A phenylalanine stands on one helix of the target, flat, greasy and aromatic, with leucines and a proline nearby. Much of what follows concerns how a small helical binder covers that patch and treats the charged and polar residues around it. The target is an ABM domain-containing protein from Actinomycetes, and the sequence shown may be one domain of it.

Target sequence: MAYVTLMEFGVDFDTHLKIGETVGDAPVAGLIVHAAGPSEHGVHSLDVWETKEDSTRFFTERMLPALRQLGIEGGPPVNFQEFDLPLVLRG

Starting binder: MESAKEILQKAMEGEFSEKEVADGVSFMMKYFAENKSGYSAENTLQFIKDNKDDEELVKKALIFLAQSGFGDKEVWKEAKKILDEN

Here is the predicted structure of the unmutated complex.
């Protein structure tokens, strides 16, 4: 059972890329797919995870510290949806 | 059923399971998105104050404080004060 998030954040795409640089290049445990791009309200992303716990661990241990280091007070996602999906195929 | 004081102590000591942590963190993320409020200690404390009679909601917010790094010494004192005002 994969855990999937669909999020939209109120930052522009260049800022999203800078956040990724700050998070760093260390492997992200349990991440299957990350896809992101510009949206009407900022950036939307799709993330597919092996477990919800893997997603939460990344958010709390790596994403939030990166946001704090950059001084980004972009607050919560503009939209946040989560799903448990039994089928993931990678082409 | 755990009392608010017991939940507070567990949050400060990091004694929740990974599932409880994931559920609490994701719940608070959804709450903040729906309420259009920023991630902050103040907004989390206000959530606790508004929901202090619902121990499951209090648990989720306390987990978020513990995991987000917003829970400094003064924030934990304020949370305890809010919960002790029952």
């Amino acid at each position: 059972m994969a855990y999937v998030t669909l999020m939209e954040f109120g930052v522009d795409f260049d800022t999203h890329l800078k956040i990724g640089e700050t998070v760093g290049d260390a492997p992200v445990a349990g991440l299957i797919v990350h896809a992101a791009g510009p949206s009407e309200h900022g950036v939307h992303s799709l993330d597919v995870w092996e477990t919800k716990e893997d997603s939460t661990r990344f958010f709390t241990e790596r994403m939030l510290p990166a946001l704090r280091q950059l001084g980004i007070e972009g607050g919560p996602p503009v939209n946040f949806q989560e799903f448990d999906l039994p089928l993931v195929l990678r082409g | 059923m755990e009392s608010a004081k017991e939940i507070l102590q567990k949050a400060m000591e990091g004694e929740f399971s990974e599932k409880e942590v994931a559920d609490g963190v994701s719940f608070m993320m959804k709450y903040f998105a729906e309420n259009k409020s920023g991630y902050s200690a103040e907004n989390t404390l206000q959530f606790i104050k508004d929901n202090k009679d619902d121990e499951e909601l209090v648990k989720k917010a306390l987990i978020f404080l513990a995991q987000s790094g917003f829970g400094d010494k003064e924030v934990w004192k304020e949370a305890k004060k809010i919960l002790d005002e029952n």

The phenylalanine is the target's Phe59. In the starting model, the binder's helix 2 lies across it: Val25 and Met29 pack there, and Tyr39, in the loop after that helix, also covers the target's Leu64 and Pro77. Around this greasy centre are charge pairs: the binder's Glu18 with the target's Arg57, Asp23 with Lys52, and Lys30 with Glu82. Helix 4 of the binder adds Gln67, against the target's Thr60, and Ser68, whose backbone hydrogen-bonds to Arg68.

Structures and binding outcomes alike come from calculation, not from the bench, and whether any of these designs really binds is unknown. Each mutant is compared with the running best, which at first is the starting design.

## Mutant 1: A33W

Does the A33W variant, altered near the end of binder helix 2, hold on to the target more tightly?

Result: Seemingly not; its grip is predicted to loosen, and the running best stays as it was.

In the running best, Ala33 is a small side chain resting on the target's Pro77. With Trp33 the model no longer settles on a trustworthy placement, so its new contacts cannot be read. A likely reason is size: the large indole ring may not fit where a methyl group sat.

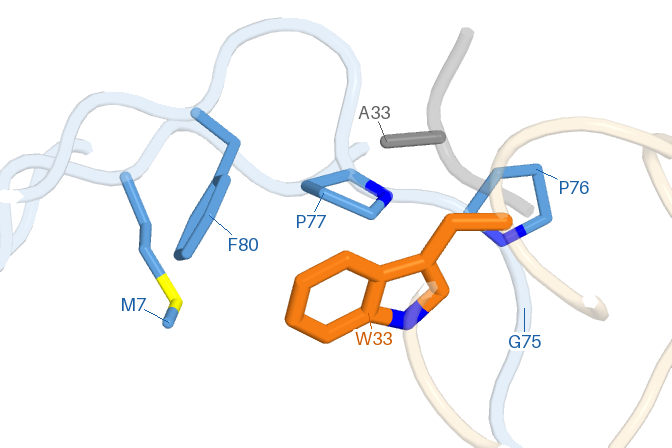
A33W in close-up, with the old side chain gray, the new one orange and the target's Met7, Gly75, Pro76, Pro77 and Phe80 blue. Each close-up shows one of several predicted models, with close polar atoms joined by dashes; the description keeps to bonds found in a majority of the models.

## Mutant 2: A33M

Is binding lost with A33M, a slimmer and more flexible substitution at the same helix 2 position?

Result: Yes, binding is predicted to decline, and the running best is unchanged.

Ala33 again gives up its place against the target's Pro77, and again the model offers no dependable pose for the replacement. Methionine is greasy, as alanine is, so the loss probably owes more to added bulk than to polarity.

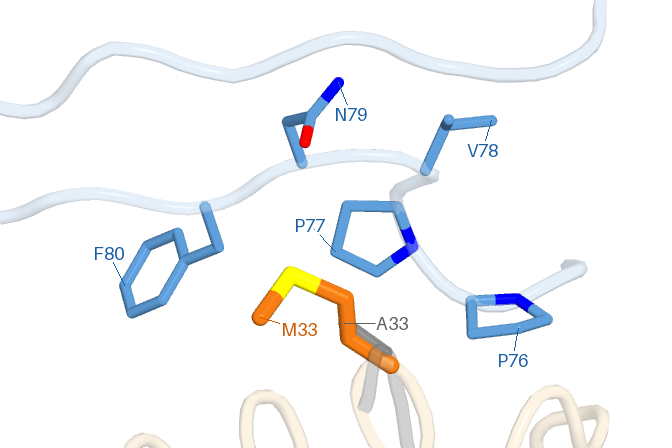
A33M in close-up, with the target's Pro76, Pro77, Val78, Asn79 and Phe80.

## Mutant 3: Q67A

I'd be very thankful if you could tell me whether the Q67A variant, trimmed on binder helix 4, loses or gains affinity relative to the running best.

Result: It gains affinity, by a large predicted margin, and becomes the new running best.

Gln67 packs on the target's Thr60, whereas Ala67 only grazes it. Elsewhere, the binder's Tyr39 now also packs on the target's Leu67. The substitution stands alone, so the gain belongs to it. Perhaps the long, polar glutamine cost more to hold in place than its contact returned.

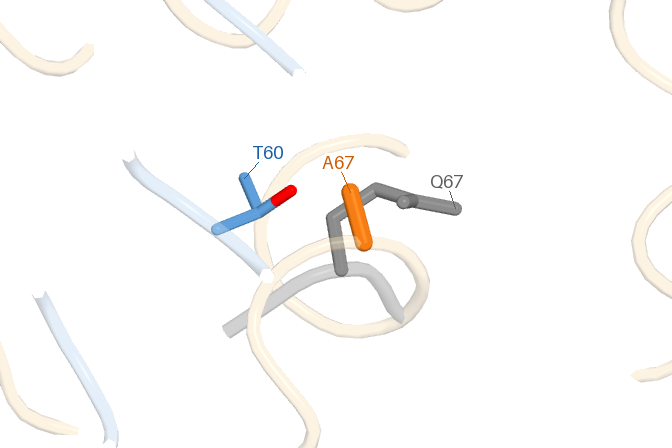
Q67A in close-up, with the target's Thr60.

## Mutant 4: S68N

Comment on whether S68N, next door on helix 4, favours or disfavours binding to the target.

Result: It is predicted to disfavour binding, and the running best, with Ala67, carries on.

At first sight the contacts point the other way. Ser68 makes only slight contact with the target's Leu64 in the running best, while Asn68 packs on it and its backbone hydrogen-bonds to Arg68. But other parts of the interface shift: Met29 leaves the target's Met7 and Phe80 for Pro77, and Val25 lets go of Thr60. The larger asparagine may gain its local contacts at the expense of helix 2.

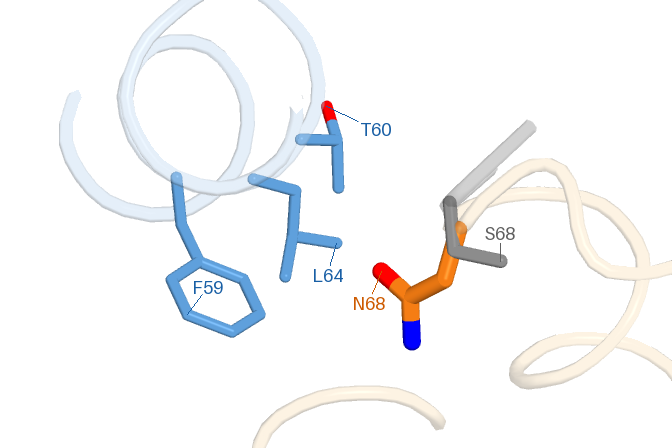
S68N in close-up, with the target's Phe59, Thr60 and Leu64.

## Mutant 5: M29Q

Good or bad for binding: M29Q, in the middle of binder helix 2?

Result: Good, with a large predicted improvement, and this mutant becomes the running best.

Met29 packs on the target's Met7, Phe59 and Phe80. Gln29 keeps both phenylalanines and gives up Met7. Glutamine is about as long as methionine, which may be how it still reaches the aromatic rings. The contacts do not explain why a polar side chain should do so much better here, so the gain is best taken as a prediction without a clear cause.

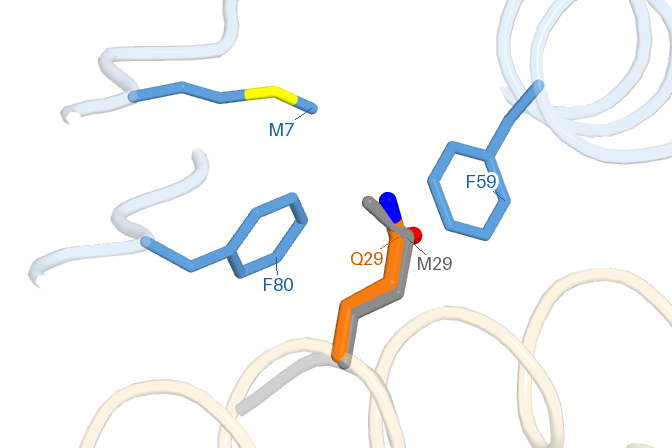
M29Q in close-up, with the target's Met7, Phe59 and Phe80.

## Mutant 6: K30R

Evaluate how K30R, one positive charge swapped for another on helix 2, affects this binder compared with the running best.

Result: It probably matches the reference, so the running best, now with Ala67 and Gln29, is kept.

Lys30 packs on the target's Phe80 and forms a salt bridge with Glu82. Arg30 keeps the salt bridge but not the packing, while the backbone of the binder's Ser68 picks up a hydrogen bond to the target's Arg68. The retained positive charge opposite Glu82 is a plausible reason for so little change.

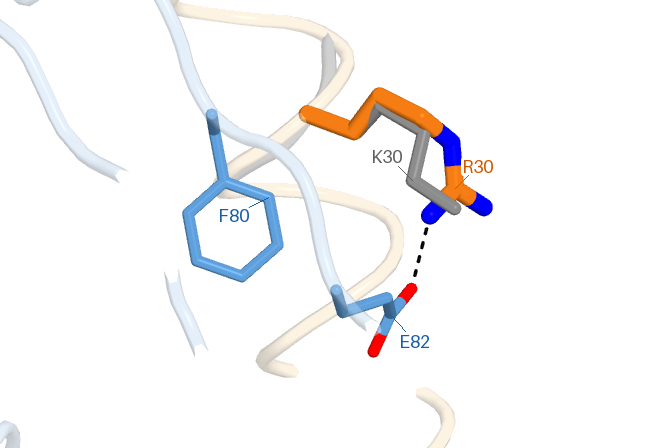
K30R in close-up, with the target's Phe80 and Glu82.

## Mutant 7: K36G

Does the K36G variant, stripped of a side chain in the loop after helix 2, hold on to the target more tightly?

Result: Seemingly not; its predicted grip stays similar, and the running best remains.

Lys36 only skims the target's Pro76, Pro77 and Val78, and Gly36 still brushes the prolines. The binder's Ala33 loses its packing on Phe80 as well. A side chain that contributes so little at the interface probably leaves little to miss.

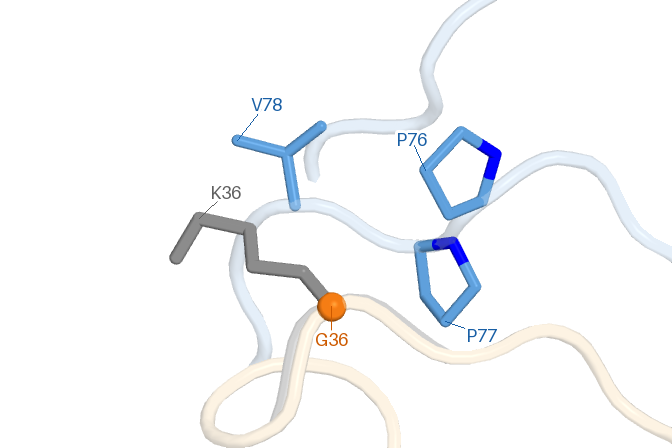
K36G in close-up, with the target's Pro76, Pro77 and Val78.

## Mutant 8: F70L

Is binding lost with F70L, in a loop of the binder beyond helix 4?

Result: No, it is predicted to be preserved, at about the level of the running best, which stays.

Phe70 packs on the target's Glu73. Leu70 leaves that residue and lightly touches Arg68 instead. A ring against an acidic residue is probably not a strong anchor here, which would fit the small effect.

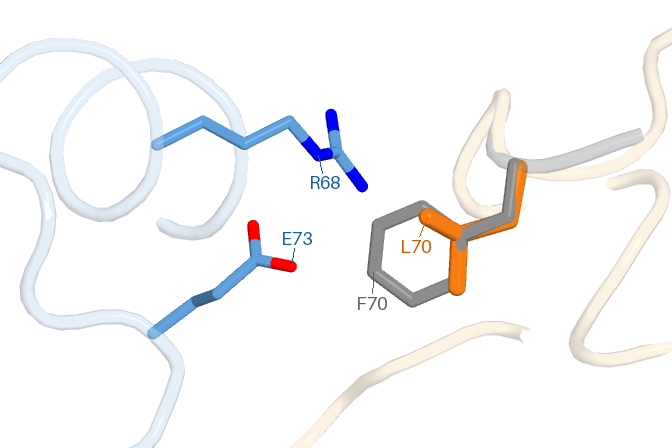
F70L in close-up, with the target's Arg68 and Glu73.

## Mutant 9: Y39M

I'd be very thankful if you could tell me whether the Y39M variant, changed in the loop after helix 2, loses or gains affinity relative to the running best.

Result: It loses affinity, by a large predicted margin, and the running best stands.

Tyr39 packs on the target's Phe9, Phe59, Leu64, Leu67 and Pro77, and its backbone pairs with that of Glu73. Met39 keeps only Phe59. The binder's Phe64 also comes away from Phe59. Methionine is greasy but not aromatic, and it probably cannot cover the patch as a broad ring does.

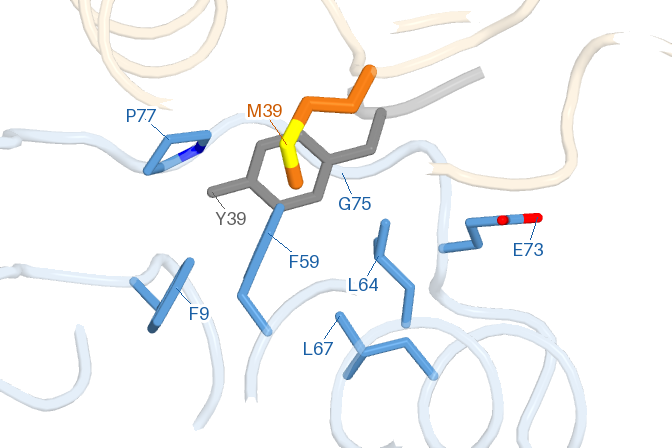
Y39M in close-up, with the target's Phe9, Phe59, Leu64, Leu67, Glu73, Gly75 and Pro77.

## Mutant 10: F64I

Comment on whether F64I, on binder helix 4, favours or disfavours binding to the target.

Result: It strongly disfavours binding in the prediction, and the running best is retained.

Phe64 packs on the target's Phe59, while Ile64 has no lasting contact with the target. The backbone of Ser68 gains a hydrogen bond to Arg68, but that does not make up the difference. Isoleucine is greasy too, so the missing aromatic ring and its reach are the likely loss.

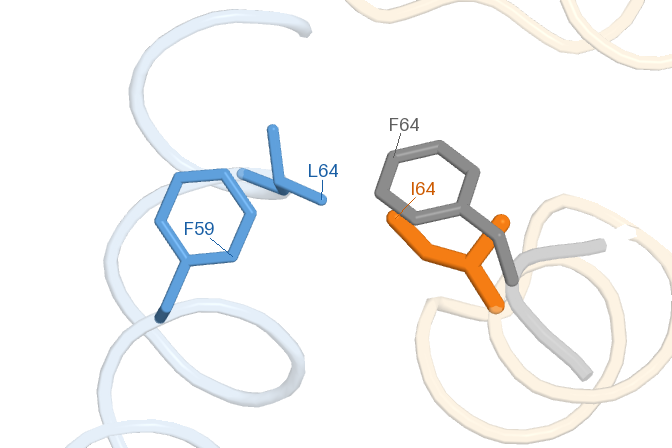
F64I in close-up, with the target's Phe59 and Leu64.

## Mutant 11: A33K

Good or bad for binding: A33K, back on helix 2 and now tried in the improved running best?

Result: Bad, with a large predicted loss, and the running best does not change.

Ala33 here packs on the target's Pro77, Asn79 and Phe80. For Lys33 the modelled placement is too uncertain to read contacts from. Lysine is long as well as charged, so its size alone could account for the loss, as with the other large side chains tried here, and its charge may add to it.

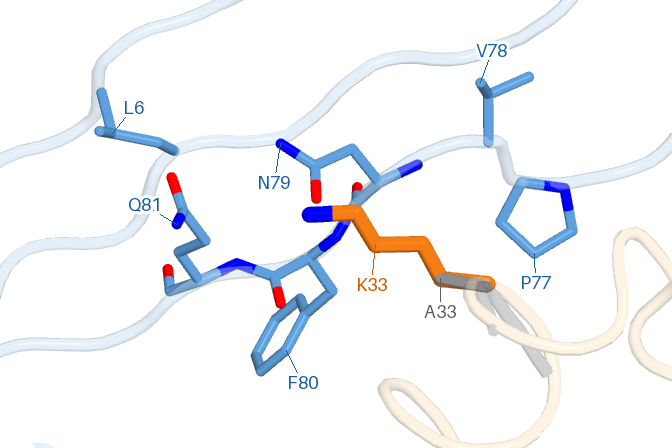
A33K in close-up, the variant laid onto the earlier design's pose, with the target's Leu6, Pro77, Val78, Asn79, Phe80 and Gln81.

## Mutant 12: K36H

Evaluate how K36H, in the loop after helix 2, affects this binder compared with the running best.

Result: It probably matches the reference, and the running best is kept.

Lys36 has only glancing contact with the target's Pro76, Pro77 and Val78. His36 packs properly on Val78, but the binder's Phe70 loses its place on Glu73. As with glycine, removing the lysine changes little, so this edge position seems undemanding.

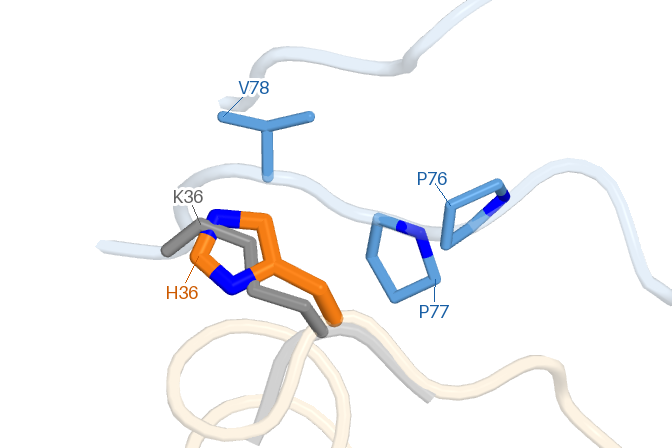
K36H in close-up, with the target's Pro76, Pro77 and Val78.

## Mutant 13: A67T

Does the A67T variant, with a slightly larger side chain on helix 4, hold on to the target more tightly?

Result: Seemingly not; its predicted grip stays similar, and the running best keeps Ala67.

Ala67 just touches the target's Thr60, and Thr67 packs on it. Phe64 also gains packing on Leu64, and the backbone of Ser68 a hydrogen bond to Arg68. These additions bring no predicted benefit, and the contacts do not say why. Threonine is still compact, which may be why it does no harm.

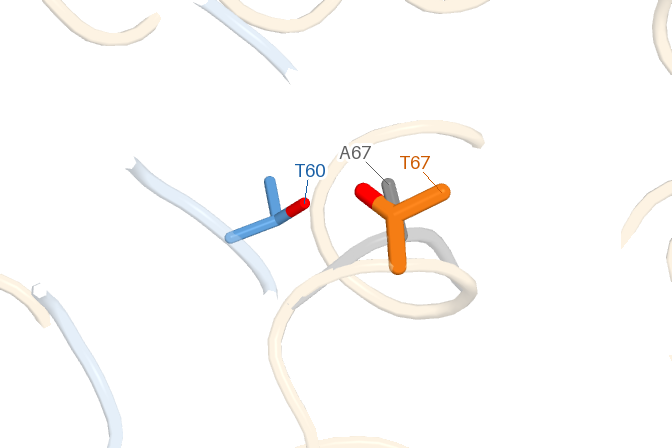
A67T in close-up, with the target's Thr60.

## Mutant 14: Y39R

Is binding lost with Y39R, which puts a positive charge in the loop after helix 2?

Result: Yes, binding is predicted to decline sharply, and the running best holds.

Arg39 is not idle. Its side chain hydrogen-bonds to the backbone of the target's Glu73 and Gly75, and it packs on Phe59 and Gly74. But it gives up Tyr39's packing on Phe9, Leu64, Leu67 and Pro77. New polar contacts probably cannot repay the lost greasy cover.

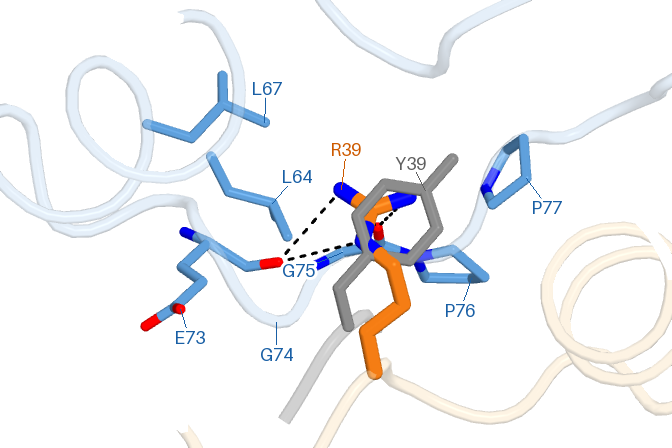
Y39R in close-up, with the target's Leu64, Leu67, Glu73, Gly74, Gly75, Pro76 and Pro77.

## Mutant 15: Y39V

I'd be very thankful if you could tell me whether the Y39V variant, small and greasy at the same loop position, loses or gains affinity relative to the running best.

Result: It loses affinity, again by a large predicted margin, and the running best stays.

Val39 keeps Tyr39's packing on the target's Pro77 but none on Phe9, Phe59, Leu64 or Leu67, and the backbone pairing with Glu73 goes too. The binder's Phe32 moves onto Pro77, which is not enough. Valine is probably too short to span the patch.

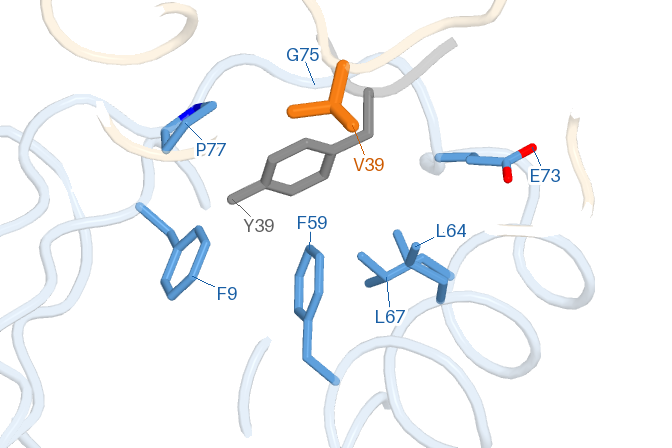
Y39V in close-up, with the target's Phe9, Phe59, Leu64, Leu67, Glu73, Gly75 and Pro77.

## Mutant 16: Y39F

Comment on whether Y39F, which removes only a hydroxyl group, favours or disfavours binding to the target.

Result: It is predicted to disfavour binding, though less severely than the other substitutions tried at this position, and the running best remains.

Phe39 keeps Tyr39's packing on the target's Phe9, Phe59, Leu64 and Pro77, along with the backbone pairing to Glu73. It loses Leu67, and the binder's Ser26 loses Phe80. The ring seems to preserve much of the interface, while the hydroxyl probably matters too, in a way the contacts do not show.

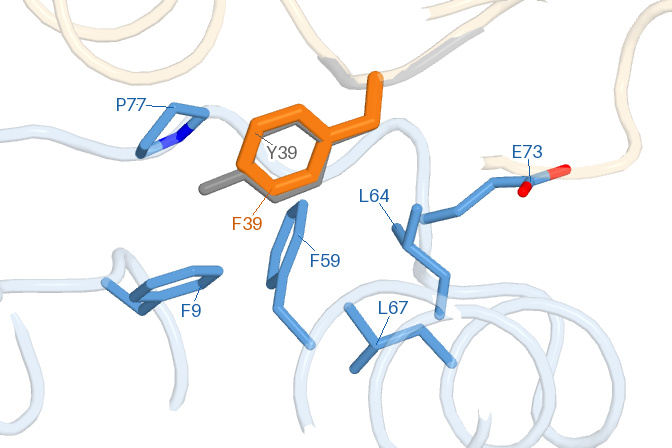
Y39F in close-up, with the target's Phe9, Phe59, Leu64, Leu67, Glu73 and Pro77.

## Mutant 17: Y39D

Good or bad for binding: Y39D, a short, negatively charged side chain in the same loop?

Result: Bad, with a large predicted loss, and the running best is not replaced.

Asp39 merely brushes the target's Phe59, Leu64, Gly74 and Gly75, where Tyr39 packed firmly on the greasy patch and paired with the backbone of Glu73. Phe64 also loses Phe59. A small, charged group is probably a poor match for such greasy surroundings.

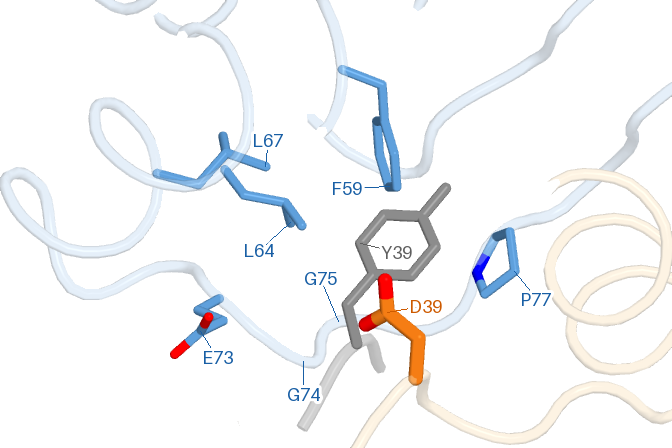
Y39D in close-up, with the target's Phe59, Leu64, Leu67, Glu73, Gly74, Gly75 and Pro77.

## The overall best

The best design overall is the starting binder with Q67A and M29Q, predicted to bind far better than the start.

Final binder: MESAKEILQKAMEGEFSEKEVADGVSFMQKYFAENKSGYSAENTLQFIKDNKDDEELVKKALIFLAASGFGDKEVWKEAKKILDEN

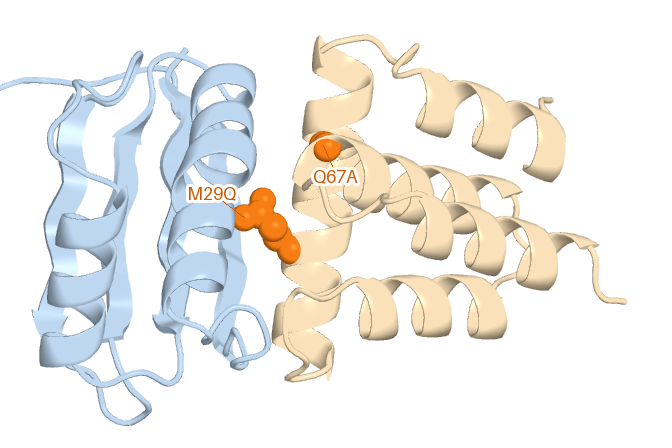
The whole final complex, with the target pale blue, the binder pale orange and the side chains that differ from the start as orange spheres.

## What this target wants from a binder

The predictions favor an aromatic anchor over the target's Phe59 and its greasy neighbours. At binder position 39, tyrosine is preferred: phenylalanine is the mildest loss, while methionine, valine, arginine and aspartate all fall far behind. Position 64 also favors phenylalanine, though only isoleucine was tried against it.

Position 33, close to Pro77, favors a small side chain, and tryptophan, methionine and lysine are all best avoided. Position 67 suits something compact: alanine is far better than glutamine, and threonine does as well as alanine. At position 68, serine is preferred to asparagine. At position 29, glutamine is strongly favored over methionine, for reasons the contacts leave open.

Position 30 works with either lysine or arginine, which both pair with Glu82. Positions 36 and 70 tolerate change, so they are poor places to expect large gains. The binder's Glu18 and Asp23 keep their modelled salt bridges to Arg57 and Lys52 in the final design. Neither was varied, so keeping them is sensible but untested.